# A helical minibinder against a Flavobacterium molybdopterin-binding protein

One loop isoleucine stands out at this site on the Flavobacterium molybdopterin-binding protein, because two helices of the 63-residue starting minibinder converge on it. Every structure and every shift in binding described here comes from computation, not experiment.

Target sequence: MNTLLGNITEITTEGSLSLVKIKVQDTVLTSIVIDTPETAHYLKTGNSIKILFKETEVILAKKFAGTISVQNKMDCIVNSFEKGTLLCKIILRFGRYTIASVITRTAFDQLGIEENDEITAMIKTNEISLSHD

Starting binder: NLLKQMALIVLDSMKRNFEDADAKVRMKEEGGEEVSDEEYRLRRFFREQYFHNRRIVAKVMAQ

Predicted starting complex, target first:
Amino acid sequence: MNTLLGNITEITTEGSLSLVKIKVQDTVLTSIVIDTPETAHYLKTGNSIKILFKETEVILAKKFAGTISVQNKMDCIVNSFEKGTLLCKIILRFGRYTIASVITRTAFDQLGIEENDEITAMIKTNEISLSHD
Amino acid sequence: NLLKQMALIVLDSMKRNFEDADAKVRMKEEGGEEVSDEEYRLRRFFREQYFHNRRIVAKVMAQ
């Protein structure tokens, strides 16, 4: 489980769902949650919040150019990796944080991942959880 | 509608997060490995959040 710490900067609510923007270092990340400011007091702008996401849900792109609907993009540097026959675990630096991604060996080989590569790590808004504790 | 569909997707993600956190704790306990306070806290968080979210979604679907 990857963990980052940030501050809530914007909350947009429709029905039982809220789209929450969180500033982490120089990056704004977005999570969609089944809570509203009325149902959950932790949803306040300015609040410190933990951002949680699974290593298996982190998509990697190398030399990405263009536009993509994935809102959460983190500019990372490859620190290390473990290569298995089926799966690879890649350790990335995201500013002061270390995050991990688990992808197939096929995807690892297609990307040509090397230590110190610049990699864009991506994750969907519905794969990010917010914890105030 | 799209809001209900998204609510179900988010609820499923929370369920899987709880299941994964629970499995990690149980595997360590069965293997005699030390489980950190953070790992216990994450399991408790995801369990509580999943059941909380499930109650909200049940109300939304009943409307």

That residue is target Ile34, surrounded by binder Val10 from helix 1 and Asn53, Ile56 and Val57 from helix 2. Target Leu17 and Ile32 extend the nonpolar surface, while the stretch from Asn126 to Asp133 offers mostly polar partners. Each mutant is made from, and compared with, the parent sequence, meaning the best design so far.

## Helix 1 along target Leu17 and Asn126

The first mutant changes binder alanine 7 to methionine, and computed binding goes up. Alanine only grazes target Leu17 and Ile34, whereas methionine reaches far enough to lie against Ser16 and Leu17. The added packing apparently outweighs two losses: binder Gln49's hydrogen bond to target Asp35, and binder Val57's packing against Ile34. Met7 joins the parent sequence.

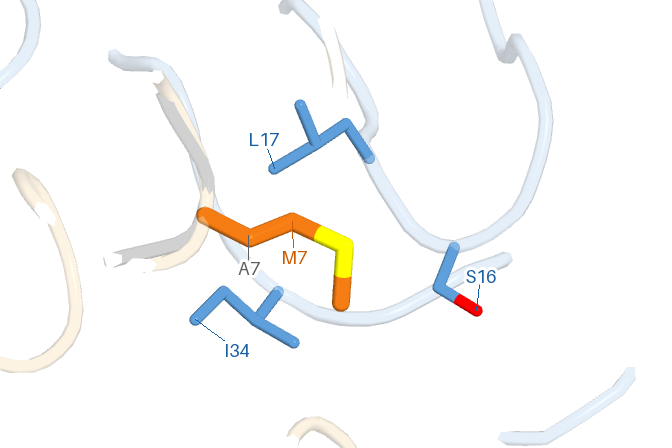
Alanine 7 to methionine, with the old side chain gray, the new one orange, and target Ser16, Leu17 and Ile34 blue. In every panel, a dashed line is a polar contact in that particular model; the text follows the consensus of the predictions, so the two can differ.

Changing isoleucine 9 to leucine together with serine 13 to proline sends computed binding sharply down. Leucine has less contact with target Asn126 than isoleucine does. Proline rests against target Glu127 but lacks serine's hydrogen bonds to that residue and the Asn126 backbone. Proline also tends to disrupt helices, making it the likelier culprit, though the pair cannot be separated.

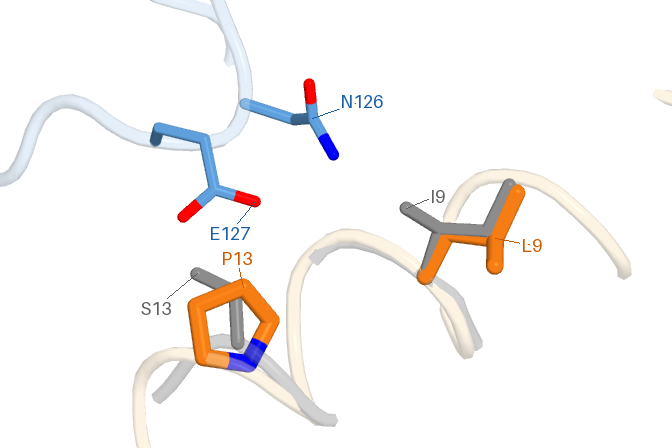
Isoleucine 9 to leucine and serine 13 to proline, beside target Asn126 and Glu127.

With methionine 7 to glutamate, computed binding goes down. Glutamate still lies against target Leu17 and now hydrogen-bonds to Ser16, but that bond may not repay the cost of drawing a carboxylate out of water.

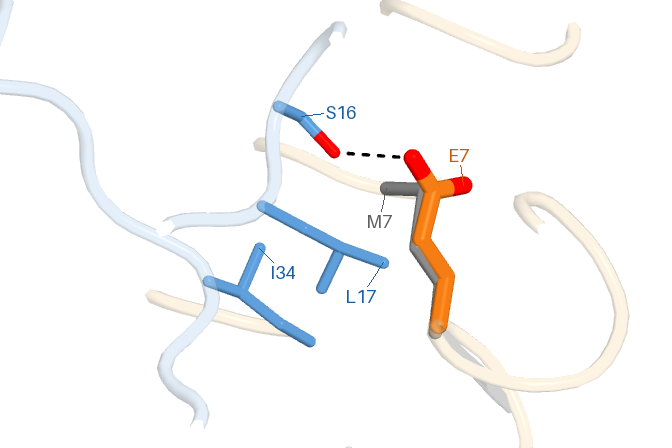
Methionine 7 to glutamate, with target Ser16, Leu17 and Ile34.

Methionine 7 to glutamine also lowers computed binding. The neutral amide makes the same contacts as glutamate, so charge alone cannot explain both results. This patch seems to prefer a long nonpolar side chain, and Met7 stays.

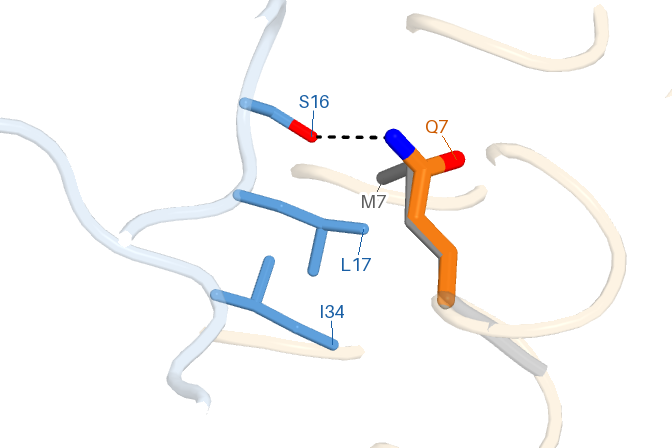
Methionine 7 to glutamine, with target Ser16, Leu17 and Ile34.

## Helix 2 over target Ser131

Substituting binder phenylalanine 45 to tryptophan leaves computed binding about level. Phenylalanine covers target Leu52 and Ser131; the larger indole contacts Tyr42, Ser131 and His132 and hydrogen-bonds to the Leu130 backbone. Other polar contacts form too, but binder Ser13 and Arg16 lose their links to target Asn126 and Glu127. Gains and losses may cancel, and the parent sequence keeps Phe45.

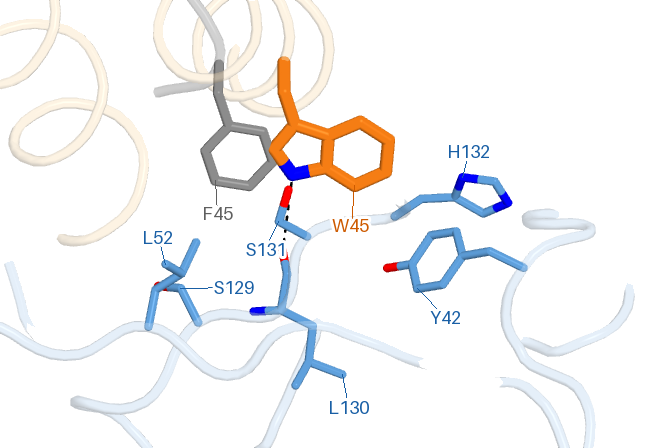
Phenylalanine 45 to tryptophan, among target Tyr42, Leu52, Leu130, Ser131 and His132.

## Between target Ile32 and Asn126

The next mutant pairs isoleucine 9 to threonine with methionine 14 to arginine, and computed binding rises. Threonine preserves the packing against target Asn126. Where methionine only brushes target Ser129, arginine settles against it and hydrogen-bonds to the backbones of Ile32, Asn126 and Ile128. Binder Gln49 also gains bonds to target Ser129 and the Leu130 backbone.

A guanidinium group can donate to several carbonyls at once, which plausibly explains the rise, although neither substitution is tested alone. Both enter the parent sequence.

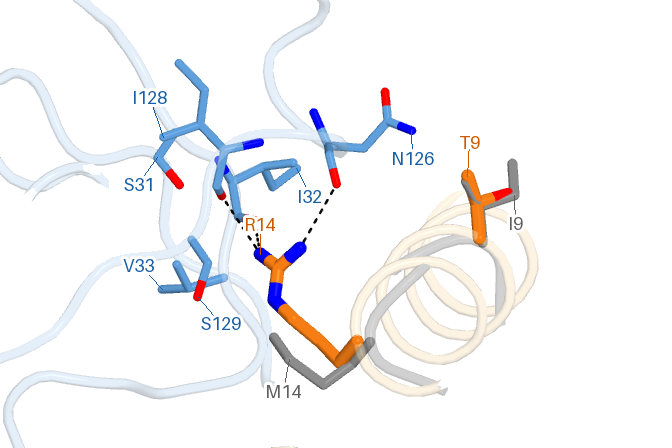
Isoleucine 9 to threonine and methionine 14 to arginine, with target Ile32, Asn126, Ile128 and Ser129.

Valine 10 to tyrosine, combined with valine 57 to threonine, brings computed binding far down. Binder Val10 sits on target Ile34, and tyrosine spreads onto Ile32 and Asn126 as well, while position 57 skims Ile34 either way. Binder Thr9 and Arg14 lose packing, and Arg16 loses its salt bridge to target Glu57. The ring may be crowding its neighbours, though threonine could share the blame.

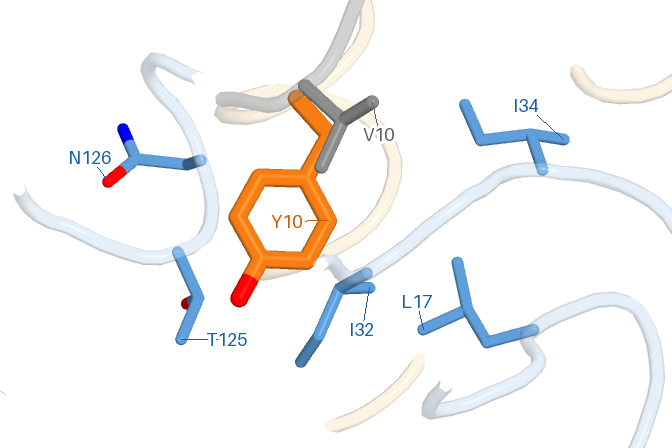
Valine 10 to tyrosine, near target Leu17, Ile32, Ile34 and Asn126.

## Binder surface away from the target

Computed binding holds steady when glutamate 19 is changed to glutamine. Neither side chain has a lasting contact with the target, and the substitution is not kept.

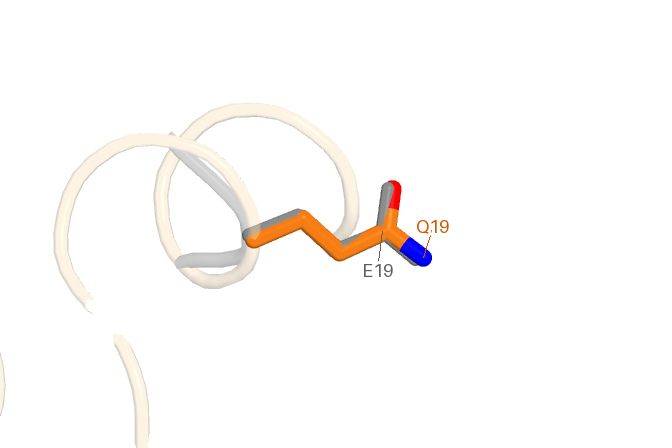
Glutamate 19 to glutamine, with no target residue close enough to draw.

Glutamate 48 to arginine likewise makes little difference to computed binding. This helix 2 position has no steady partner before or after, which probably explains why it tolerates a charge reversal. Glu48 remains.

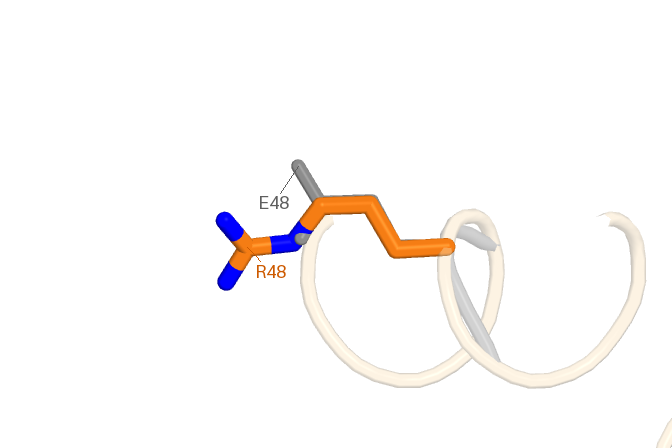
Glutamate 48 to arginine, with no target residue in drawing range.

## The polar centre and the edge of helix 2

Taking arginine 14 to leucine along with glutamine 49 to isoleucine drives computed binding down. Leucine only grazes target Ser129 and cannot replace arginine's backbone hydrogen bonds. Isoleucine similarly gives up glutamine's bonds to target Ser129 and Leu130. The individual costs are unknown, but this region appears to need hydrogen-bonding partners more than nonpolar bulk.

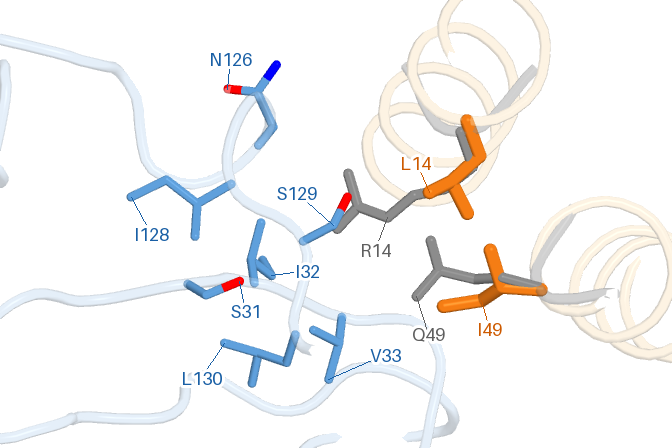
Arginine 14 to leucine and glutamine 49 to isoleucine, with target Ile32, Asn126, Ile128, Ser129 and Leu130.

After alanine 58 to glutamate, computed binding is essentially unchanged. Neither residue engages the target from this end of helix 2, and the parent sequence stands.

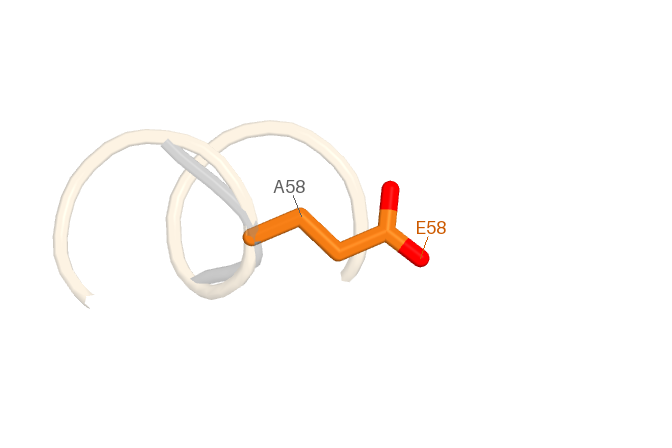
Alanine 58 to glutamate, with no target residue near enough to show.

Serine 13 to arginine makes computed binding fall steeply. Serine hydrogen-bonds to target Glu127 and the Asn126 backbone; arginine instead lies against Glu127 and forms a salt bridge with it. Meanwhile, binder Arg14 loses its bonds to the backbones of target Asn126 and Ile128, and new bonds to Ser129 evidently do not compensate. The long side chain probably unsettles a close fit that serine allows.

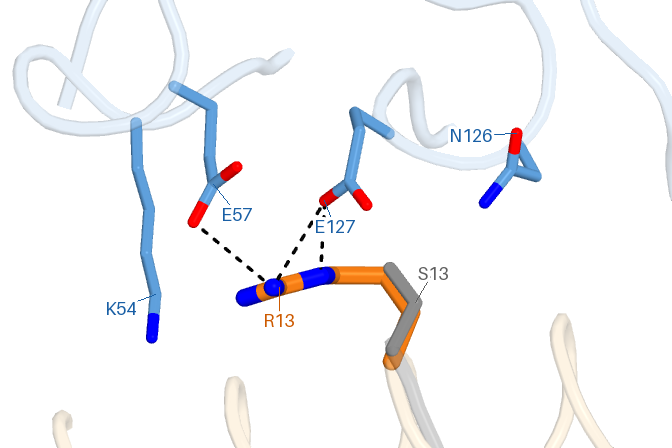
Serine 13 to arginine, with target Lys54, Glu57, Asn126 and Glu127.

## Around target Ile34 and the charged rim

Trimming binder valine 57 to alanine leaves computed binding much as it was. In this parent sequence valine hardly reaches target Ile34, so there seems little to lose when alanine drops the contact. Binder Met7 also slips off target Ser16, without evident cost. Val57 is retained.

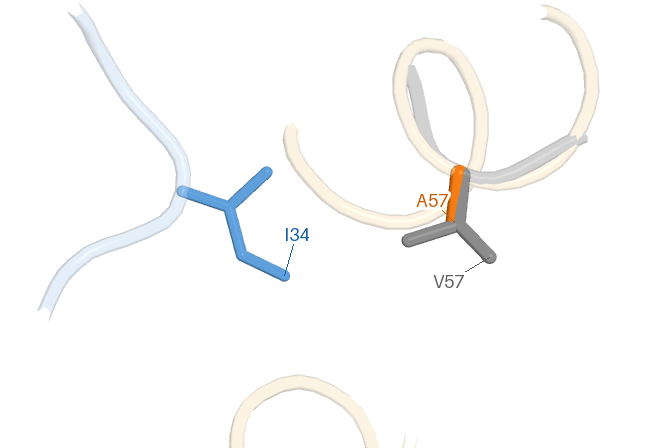
Valine 57 to alanine, beside target Ile34.

For arginine 41 to lysine, computed binding stays about the same. Arginine forms a salt bridge with target Asp133 but also sits near the positive Lys50, whereas the new lysine has no steady contact. An attraction and a repulsion may be disappearing together. The substitution is not carried forward.

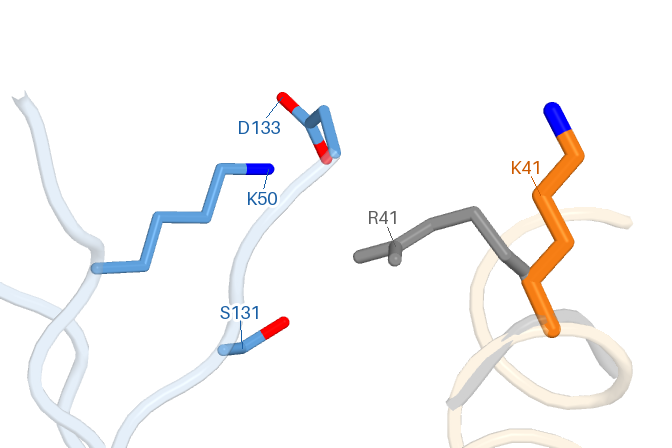
Arginine 41 to lysine, with target Lys50, Ser131 and Asp133.

Histidine 52 to arginine produces no clear shift in computed binding. A hydrogen bond to target Asp35 becomes a salt bridge, perhaps worth little more where water competes for both charges. His52 stays.

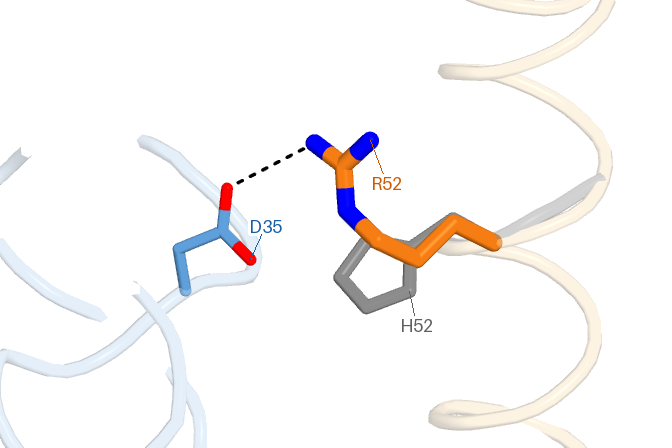
Histidine 52 to arginine, opposite target Asp35.

With leucine 11 to lysine, computed binding drops. Both residues make only glancing contact with target Ile34, so direct contacts do not explain the result. The effect may be indirect, since binder Arg16 loses its salt bridge to target Glu57 and binder Gln49 its bond to the Leu130 backbone.

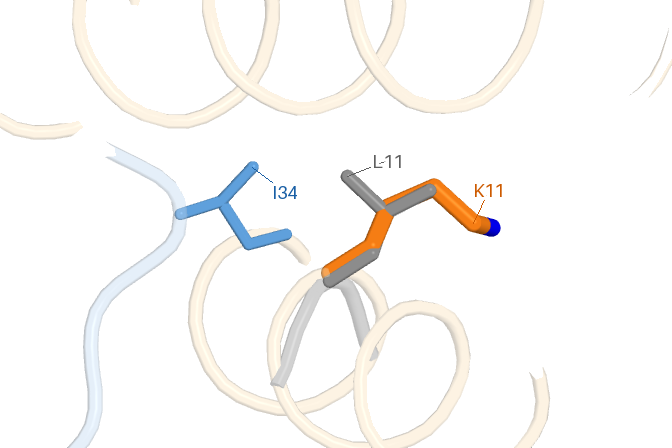
Leucine 11 to lysine, near target Ile34.

Changing leucine 3 to arginine leaves computed binding roughly where it was. Arginine keeps leucine's packing against target Glu14 and adds a salt bridge, which seems to count for little this near the end of the helix. Leu3 is kept.

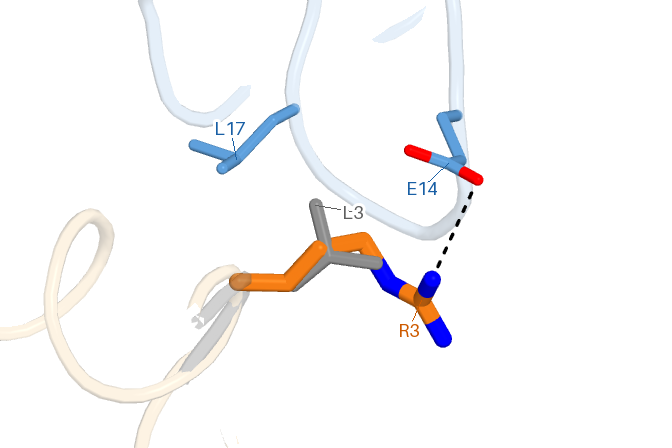
Leucine 3 to arginine, with target Glu14 and Leu17.

## The interface as a whole

The best design carries alanine 7 to methionine, isoleucine 9 to threonine and methionine 14 to arginine. Its computed binding is far above that of the start, and its interface is modelled with confidence.

Final binder: NLLKQMMLTVLDSRKRNFEDADAKVRMKEEGGEEVSDEEYRLRRFFREQYFHNRRIVAKVMAQ

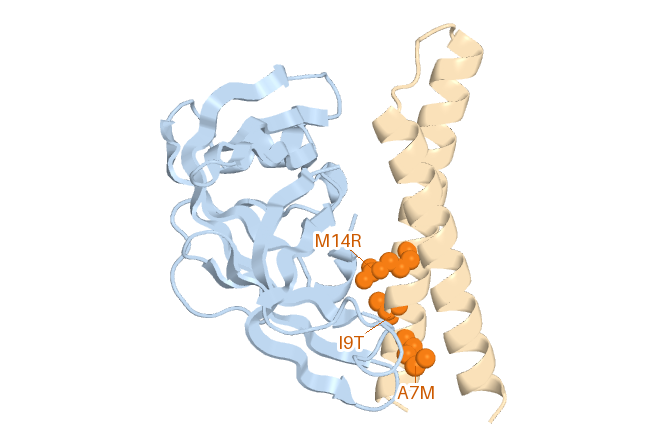
The final complex, with the target pale blue, the binder pale orange and the substituted side chains as orange spheres.

The predictions favor a binder that covers target Leu17, Ile32 and Ile34 with nonpolar side chains: Met6, a long one such as Met7, a compact Val10, and Ile56. Binder Phe45 and Phe46 add aromatic packing over target Leu52.

Alongside that packing, they favor hydrogen bonds to the target's backbone, from a small Ser13, a far-reaching Arg14 and the amides of Gln49 and Asn53. Support for Arg14, Gln49 and Val10 comes from paired substitutions, while Met6, Phe46, Asn53 and Ile56 are never varied.

The predictions argue against polar replacements at binder position 7, lysine at 11 and arginine at 13, and probably against proline at 13, a large ring at 10, or nonpolar residues at 14 and 49. Extra salt bridges at the rim bring no clear computed gain, and a new contact is best judged by what it does to its neighbours.